Client: The target is methylmalonyl-CoA epimerase from the Terrabacteria group.

Target sequence: MEPLIRYPIFQHAWFVEDLEETCRCWHKAVGAGPFFIHRNHVTDTHTYRGEPFLTPLHYAFGYYGPTQVQFIQQRDHAPSIYRDMFGPGEEGFHHVAMLVPDAKVKAEAARFEAAGYPVVSDLWSHADVAYVDTRELIGCYLELHGDNDEIRGVFAPWIEAHETWDGQTEPLRFYGD

Starting minibinder: MSSRVKLFRDVDAEITPEEDGVTLTVTGLFMPSPDAENPEEKTVVVFFDTEEDAEELIAYLRR

Predicted starting complex, target first:
């Protein structure tokens, strides 16, 4: 019998109330970073429970050793995979992510649904992404993130920044603002 | 995989002032998947801290 979770986990993600403060705390506490921050992230390919999802999200991405760390902030209380777990003022661990060959993401999502774990949200951003409600299985959501050359090109500068970093200079780095 | 089909089209948008920000009401044609046979009209309400952020989303949706 093949396990349900069968691809490498590459990311751990937390829902947070103050994105920048969280990044600073992680830098200080464990030497994670530098953190790359995208404010007001929206894509018009994003759905939540079959409905369009346009709520802006604030993301931070950084590294702690080989592990990608993501922080997510949602400023409102609109329904989302984050508000499925966290009410006003609440923070916590939200999901792990697997790298799945991009062409297999939809089939993998269907495999989880057939096993009784619903796909709650999906989007396309450089690759296919699906979020599965696996809370009854592993205590958190599971992200199925497509793997392709484009997304590896997005991650590569973050990895290089962590590997060549002095651990002190510019721990927070902002995109597009 | 090829580029994703834009899932939200023909957008009409209205910005409403609030106490500490703005509400953006977006109405448009929603394709829930690239294979969907019948687009559905949907209305989405989004809150922003500033009108400038809401205007950026409108511009993005209308690209």
């Amino acid at each position: 019998m093949e396990p349900l979770i069968r691809y490498p986990i590459f990311q751990h993600a937390w829902f947070v109330e103050d994105l920048e403060e969280t990044c600073r705390c992680w830098h200080k506490a464990v030497g994670a970073g530098p953190f790359f921050i995208h404010r007001n992230h929206v894509t018009d390919t994003h759905t939540y429970r079959g409905e369009p999802f346009l709520t802006p999200l604030h993301y931070a991405f950084g590294y702690y050793g080989p592990t990608q760390v993501q922080f997510i902030q949602q400023r409102d209380h609109a329904p989302s995979i984050y508000r499925d777990m966290f009410g006003p003022g609440e923070e916590g661990f939200h999901h792990v992510a697997m790298l799945v060959p991009d062409a297999k993401v939809k089939a993998e999502a269907a495999r989880f649904e057939a096993a009784g774990y619903p796909v709650v949200s999906d989007l396309w951003s450089h690759a296919d992404v699906a979020y599965v409600d696996t809370r009854e299985l592993i205590g958190c959501y599971l992200e199925l993130h497509g793997d392709n050359d484009e997304i590896r090109g997005v991650f590569a500068p973050w990895i290089e920044a962590h590997e060549t970093w002095d651990g002190q200079t510019e721990p927070l780095r902002f995109y597009g603002d | 995989m090829s580029s994703r089909v834009k899932l939200f089209r023909d957008v009409d948008a209205e910005i409403t002032p609030e106490e500490d920000g703005v509400t953006l009401t977006v109405t448009g044609l929603f394709m829930p998947s690239p294979d969907a046979e019948n687009p559905e009209e949907k209305t989405v309400v989004v809150f922003f801290d500033t009108e400038e952020d809401a205007e950026e989303l409108i511009a993005y949706l209308r690209r």

Consultant: All the structures and outcomes here are predicted by a model, and none has been checked by experiment.

Client: What happens with arginine in place of the binder's Lys42, tryptophan in place of Phe48 and glutamine in place of Leu61?

Consultant: Lys42 forms a salt bridge with target Glu51, Phe48 rests on target Pro56, and Leu61 meets target Leu54. The mutant is far less likely to bind, by the model. It has no reliable bound position, so the cause is unclear, and the starting design remains the running best.

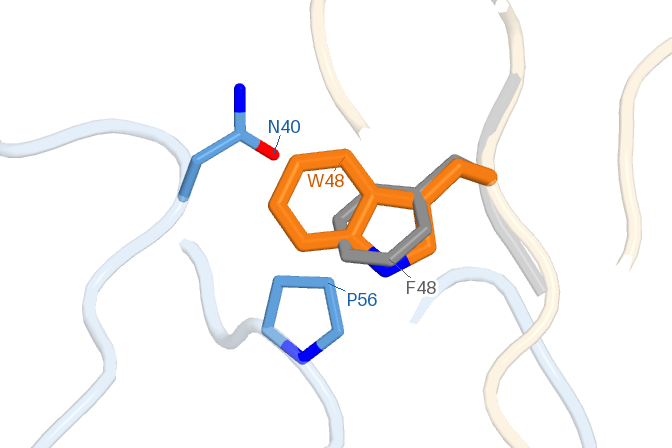
Tryptophan in place of Phe48, overlaid on the starting pose near target Asn40 and Pro56, with the old side chain gray, the new one orange and target residues blue. Only one of the repeated predictions is pictured each time, with dashes for its possible hydrogen bonds; the description keeps to bonds found in a majority of the models.

Client: What about leucine in place of Arg4, tyrosine in place of Phe30 and methionine in place of Asp53?

Consultant: Arg4 touches target Trp124 and pairs with target Asp128, Phe30 lies against target Glu51 and Pro52, and Asp53 hydrogen-bonds to target Asn40. This is a poorer predicted binder. Leu4 makes no lasting contact, Tyr30 keeps only Pro52, and Met53 just grazes the target. The lost polar interactions may contribute.

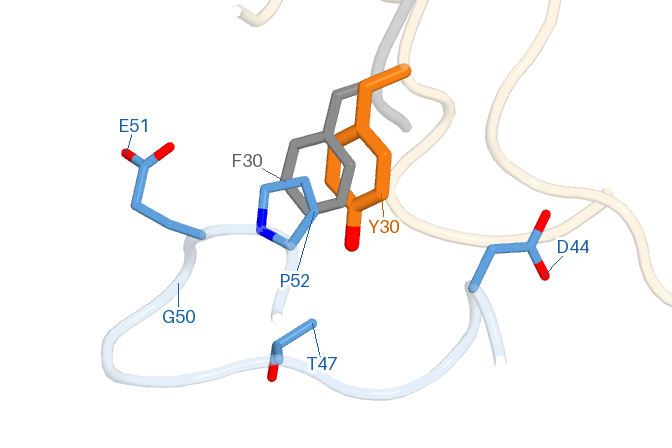
Tyrosine in place of Phe30, with target Asp44, Thr47, Gly50, Glu51 and Pro52.

Client: And aspartate in place of Phe47, alone?

Consultant: Phe47, on the binder's third strand, leans on target Asp76. The replacement is computed to be unfavorable. No dependable pose emerges, but trading an aromatic ring for a negative charge beside another aspartate plausibly costs packing and adds repulsion.

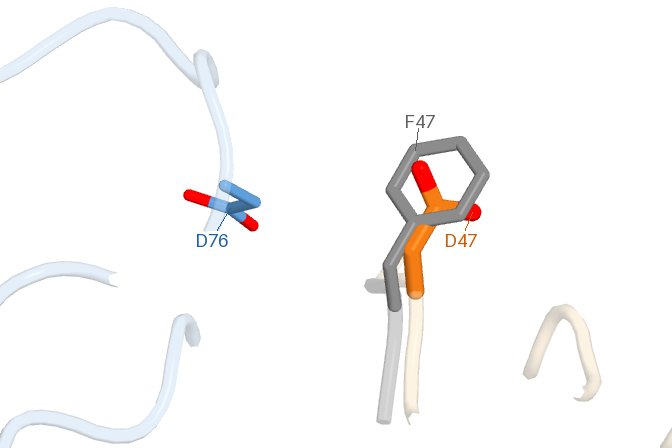
Aspartate in place of Phe47, with target Asp76.

Client: Suppose the binder's helix has tyrosine in place of Leu57, leucine in place of Tyr60 and tyrosine in place of Leu61.

Consultant: Leu57 touches target Val42, Tyr60 hydrogen-bonds to target Thr43 and Asp44, and Leu61 contacts target Leu54. The calculation strongly disfavors this mutant and cannot place it with confidence. Leucine lacks tyrosine's hydroxyl, and the new rings may crowd the interface.

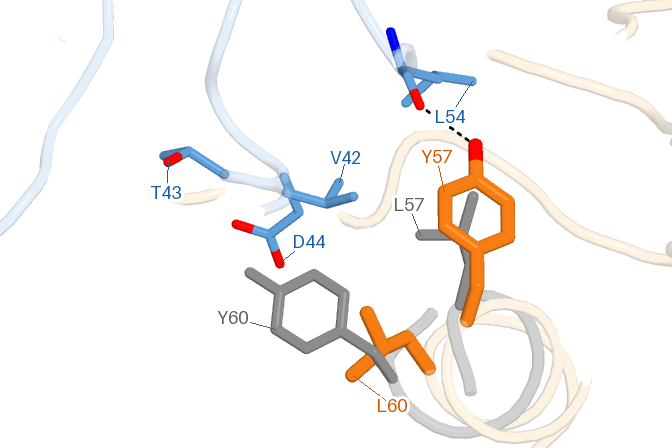
Leucine in place of Tyr60 and tyrosine in place of Leu57, with target Val42, Thr43, Asp44 and Leu54.

Client: How does tyrosine in place of Val44 fare?

Consultant: Val44, on the third strand, nestles against target Pro52 and Leu54. The replacement is predicted to impair binding severely. The pose becomes uncertain, perhaps because a space suited to valine cannot hold a large ring.

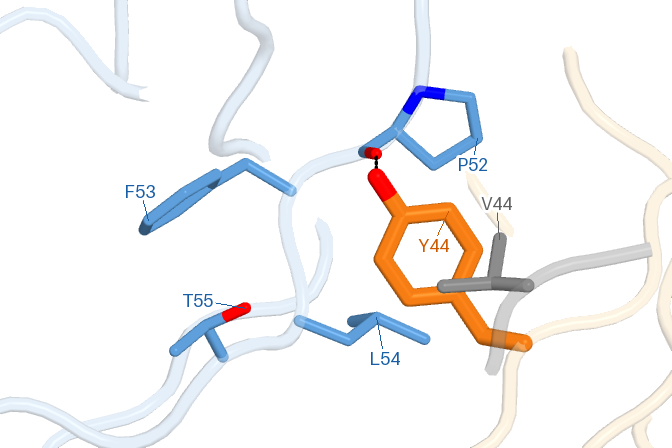
Tyrosine in place of Val44, with target Pro52, Phe53, Leu54 and Thr55.

Client: What of methionine in place of Phe8, isoleucine in place of Asp49 and tyrosine in place of Arg63?

Consultant: Phe8 covers target Pro52 and Leu54, while Asp49 and Arg63 form salt bridges with target Arg75 and Asp44, respectively. This is a much poorer predicted binder, without a trustworthy pose. Removing those charges could matter, as could losing the ring.

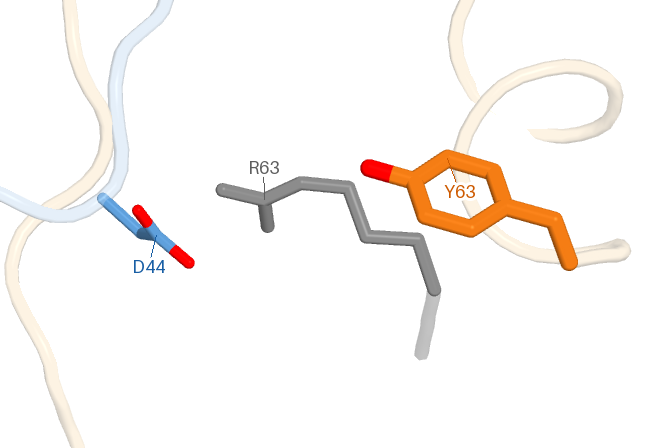
Tyrosine in place of Arg63, overlaid on the earlier pose near target Asp44.

Client: And aspartate in place of Val5?

Consultant: Val5, in a binder loop, only brushes target Thr45. The mutant is more likely to bind, by the model, and becomes the running best. Asp5 touches Thr45 just as lightly, so the contacts do not explain the gain.

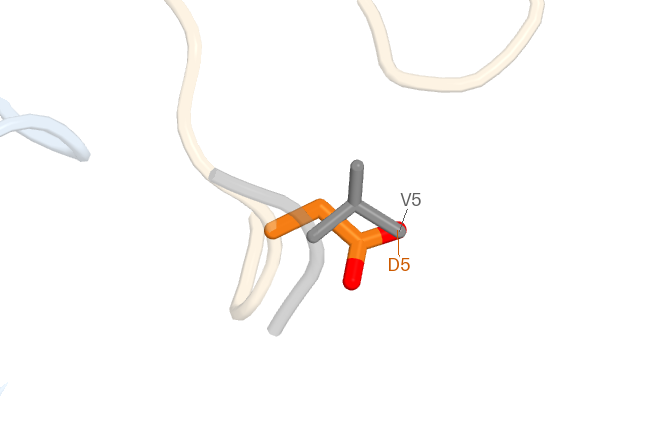
Aspartate in place of Val5, with no target residue near enough to draw.

Client: What does leucine in place of Val26 do?

Consultant: Val26, on the second strand, sits against target Leu54. The calculation disfavors the replacement. Although longer, Leu26 hardly reaches Leu54, which suggests that shape matters here more than added hydrophobic bulk.

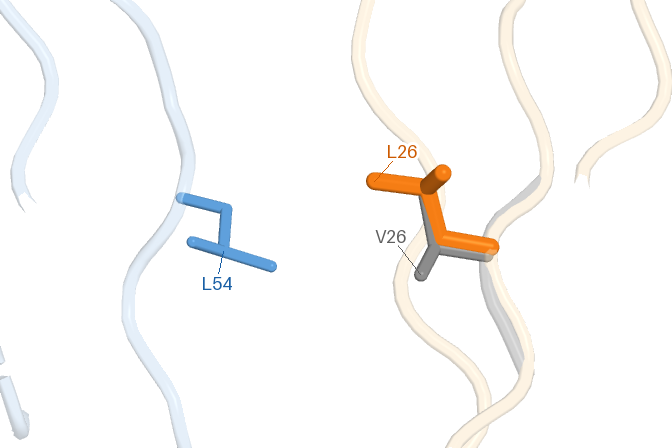
Leucine in place of Val26, with target Leu54.

Client: How about arginine in place of Lys42, glutamine in place of Asp49 and glutamate in place of Tyr60?

Consultant: Lys42 pairs with target Glu51 and Asp49 with target Arg75, while Tyr60 holds target Thr43 and Asp44. The combination is computed to be very unfavorable. Arg42 keeps the salt bridge and Gln49 hydrogen-bonds to Arg75, but Glu60 loses steady contact, and binder Arg63 no longer pairs with Asp44. Repulsion between Glu60 and Asp44 is a plausible contributor.

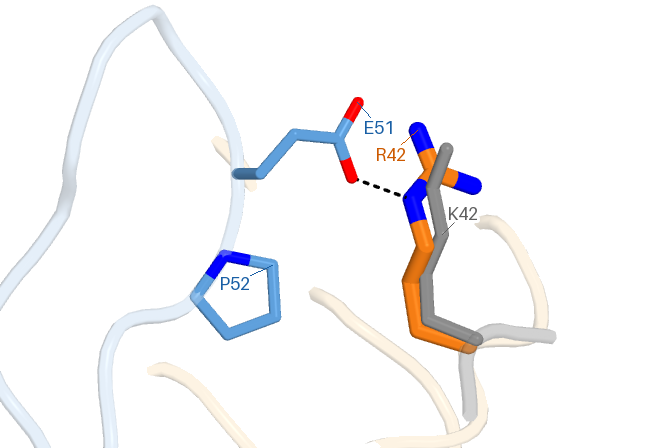
Arginine in place of Lys42, with target Glu51 and Pro52.

Client: What does tyrosine in place of Phe30 do by itself?

Consultant: In the running best, Phe30 reaches from the second strand to target Thr47, Gly50, Glu51 and Pro52. The replacement is predicted to impair binding. Tyr30 retains only Pro52, possibly because accommodating the hydroxyl shifts the ring off the rest of that loop.

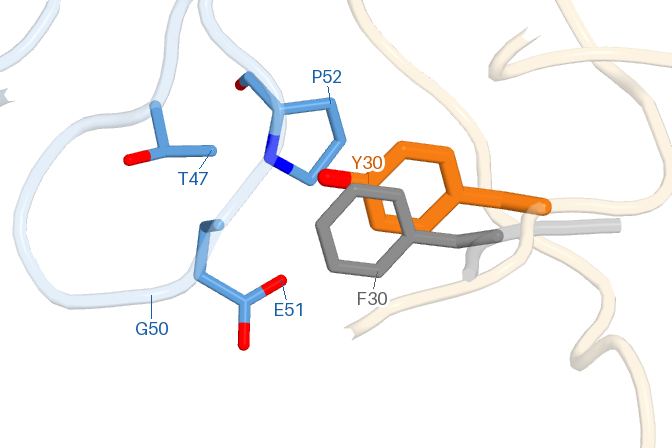
Tyrosine in place of Phe30, with target Thr47, Gly50, Glu51 and Pro52.

Client: And isoleucine in place of Phe8, tyrosine in place of Val46 and lysine in place of Tyr60?

Consultant: Phe8 and Val46 both contact target Leu54, and Tyr60 lies along target Thr43 and Asp44. By the model, this mutant is much less likely to bind. Its placement is unresolved, though crowding around Leu54 and the loss of Tyr60's ring are both reasonable suspects.

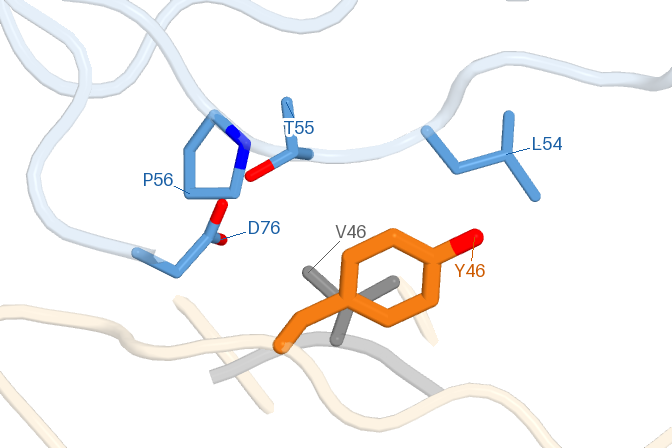
Tyrosine in place of Val46, with target Leu54, Thr55, Pro56 and Asp76.

Client: What about asparagine in place of Ser2, arginine in place of Lys42 and glycine in place of Leu57?

Consultant: Ser2 hydrogen-bonds to target Asp128, Lys42 pairs with target Glu51, and Leu57 covers target Val42. This mutant is heavily disfavored by the calculation, with no convincing pose. Glycine removes a hydrophobic side chain and may loosen the helix, but its effect is not isolated.

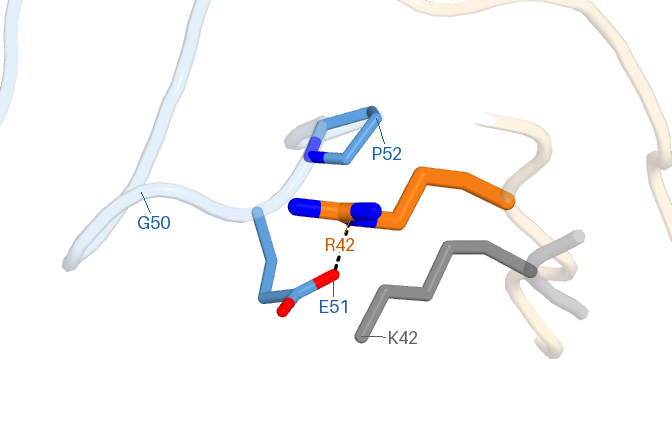
Arginine in place of Lys42, with target Gly50, Glu51 and Pro52.

Client: Consider tyrosine in place of Arg4, tyrosine in place of Phe30 and tryptophan in place of Phe47.

Consultant: Arg4 rests on target Trp124, Phe30 spans the target loop from Thr47 to Pro52, and Phe47 now only skims target Pro56 and Asp76. This is a better predicted binder, and all three replacements enter the running best. Tyr4 keeps Trp124 and hydrogen-bonds to target Asp128, while Trp47 lies against target Arg75 and Asp76. Tyr30 holds only Pro52, and binder Val26 leaves target Leu54. Since Tyr30 alone is unfavorable, the gain probably comes from Tyr4, the broader ring of Trp47, or both.

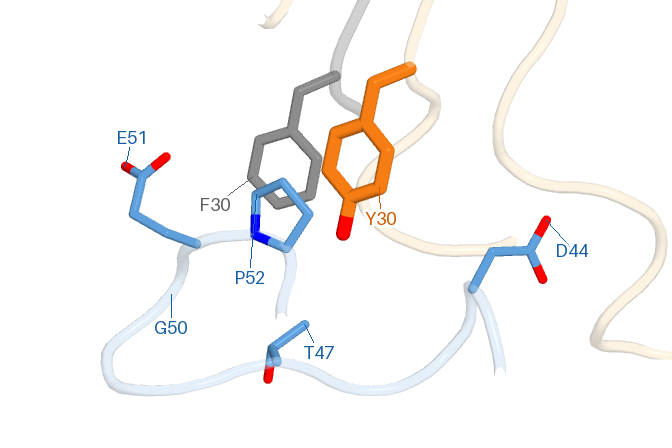
Tyrosine in place of Phe30, with target Asp44, Thr47, Gly50, Glu51 and Pro52.

Client: And methionine in place of Leu57?

Consultant: Leu57 extends from the helix to target Val42. The replacement is computed to be unfavorable. Met57 keeps Val42 and adds target Leu54, so the contacts do not account for the result. Methionine's greater flexibility may carry a cost.

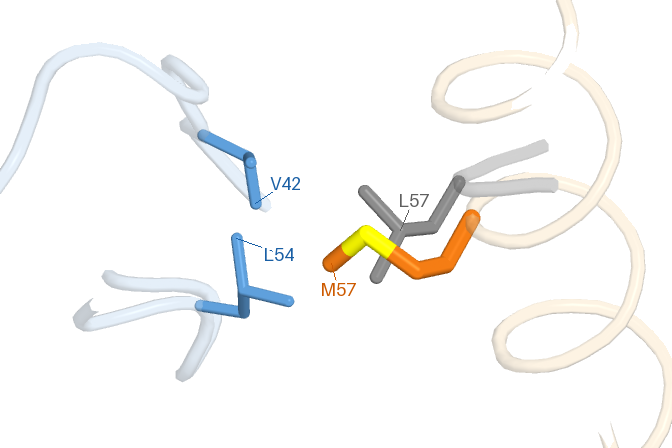
Methionine in place of Leu57, with target Val42 and Leu54.

Client: What follows from arginine in place of Tyr4, glutamine in place of Leu7 and alanine in place of Tyr60?

Consultant: Tyr4 engages target Trp124 and Asp128. Leu7 and Tyr60 both touch and hydrogen-bond to target Asp44, Leu7 through the backbone. The set is predicted to impair binding greatly. Arg4 keeps Trp124, but Gln7 scarcely meets Asp44 and Ala60 has no stable contact. New contacts from binder Ser3 apparently cannot offset the losses around Asp44.

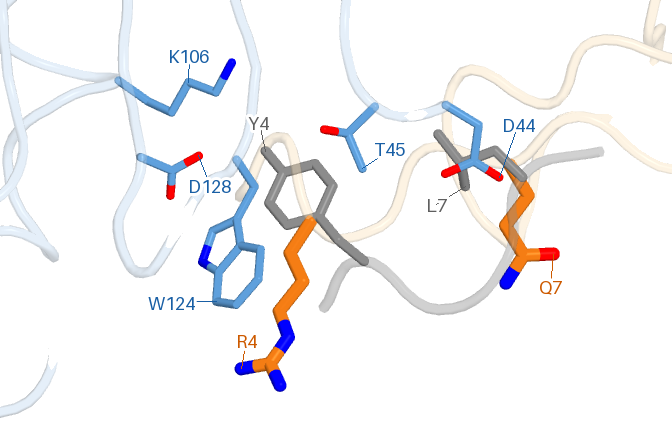
Arginine in place of Tyr4 and glutamine in place of Leu7, with target Asp44, Thr45, Lys106, Trp124 and Asp128.

Client: How about isoleucine in place of Met1, phenylalanine in place of Asp53 and phenylalanine in place of Tyr60?

Consultant: Met1 touches target Trp124, Asp53 hydrogen-bonds to target Asn40, and Tyr60 to target Asp44. The result is a far poorer predicted binder whose pose is unsettled. Phenylalanine's side chain cannot form such hydrogen bonds, which may be part of the reason.

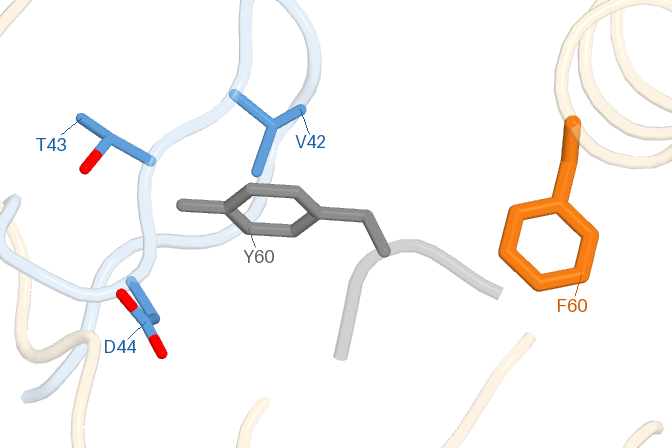
Phenylalanine in place of Tyr60, overlaid on the earlier pose near target Val42, Thr43 and Asp44.

Client: And threonine in place of Met1, glutamine in place of Val44 and tryptophan in place of Arg63?

Consultant: Met1 meets target Trp124, Val44 sits on target Pro52 and Leu54, and Arg63 pairs with target Asp44. The calculation strongly disfavors this mutant and gives no reliable arrangement. A polar amide probably suits that hydrophobic patch poorly, and tryptophan cannot form the salt bridge.

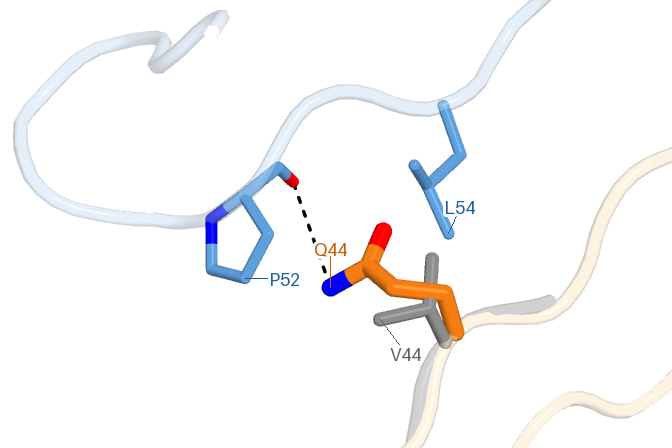
Glutamine in place of Val44, with target Pro52 and Leu54.

Client: What about proline in place of Asp5, glutamate in place of Asp12 and alanine in place of Glu52?

Consultant: These lie in the binder's opening loop, first strand and helix, respectively, and none keeps steady contact with the target. The mutant is favored by the calculation and becomes the running best. The new residues make no lasting contact either, so direct interactions offer no explanation. Proline might stiffen the loop, or alanine steady the helix.

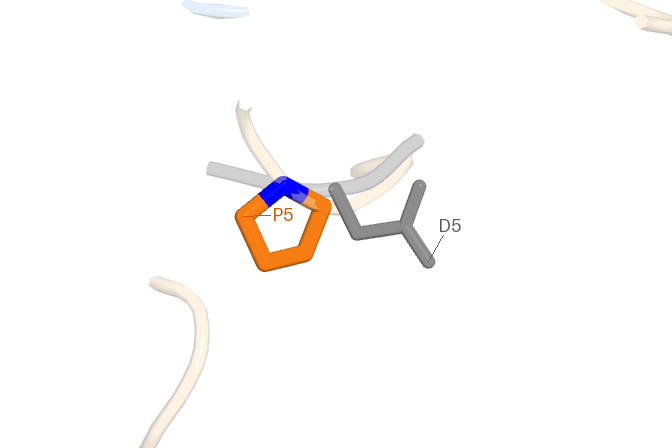
Proline in place of Asp5, with no target residue near enough to draw.

Client: And arginine in place of Tyr4, glycine in place of Ala36 and lysine in place of Tyr60?

Consultant: Tyr4 now touches target Thr45 and Trp124, Ala36 has no regular target partner, and Tyr60 grips target Thr43 and Asp44. This mutant is far less likely to bind, by the model. Arg4 pairs with target Asp128 but approaches the like charge of target Lys106. Lys60 hydrogen-bonds only to the backbone of target Val42, and binder Leu7 lets go of Asp44. Disruption around Asp44 again seems a likely contributor.

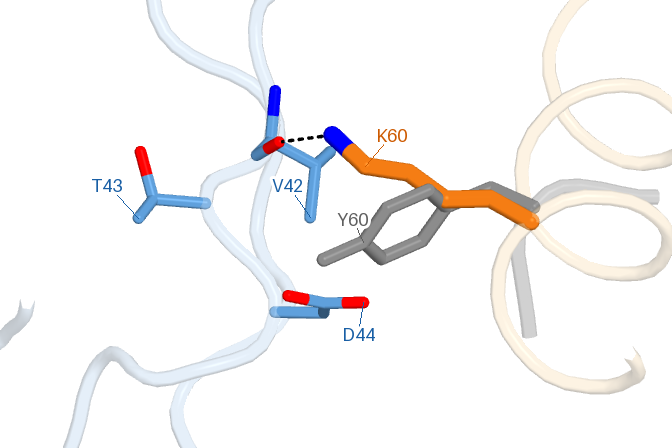
Lysine in place of Tyr60, with target Val42, Thr43 and Asp44.

Client: Which design is best overall?

Consultant: The one carrying Tyr4, Pro5, Glu12, Tyr30, Trp47 and Ala52. It is a far better predicted binder than the start, and its interface is modelled with confidence.

Final sequence: MSSYPKLFRDVEAEITPEEDGVTLTVTGLYMPSPDAENPEEKTVVVWFDTEADAEELIAYLRR

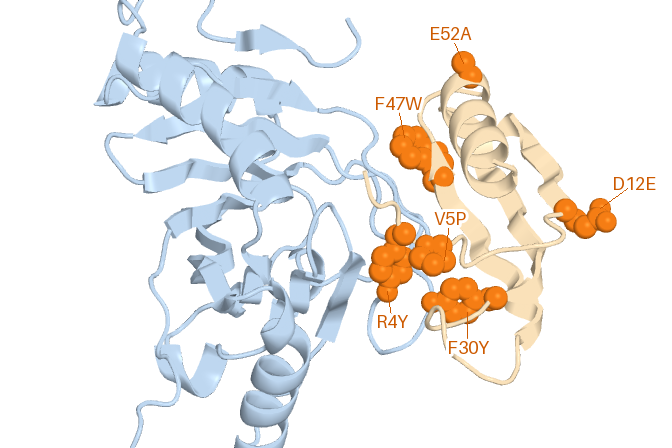
The whole final complex, with the target pale blue, the binder pale orange and side chains that differ from the start as orange spheres.

Client: So what does this target want from a binder?

Consultant: The predictions favor a closely fitted hydrophobic surface over target Pro52 and Leu54, supplied by binder Phe8, Val44, Val46 and Leu61. Single replacements argue against extra bulk at binder positions 26 and 44, and for leucine over methionine at 57. Phenylalanine is preferred at 30 when compared alone, even though the final design carries tyrosine.

They also favor aromatic rings at binder position 4, against target Trp124, and at 47, beside target Arg75 and Asp76, where aspartate is best avoided. On the polar side, binder Lys42, Asp49 and Arg63 complement the charges of target Glu51, Arg75 and Asp44, and binder Asp53 hydrogen-bonds to target Asn40.

Finally, they favor keeping binder Leu7 and Tyr60 on the target loop around Asp44. Every mutant lacking Tyr60 is a much poorer predicted binder, although each carries other replacements too, so the need for its ring and hydroxyl remains an inference.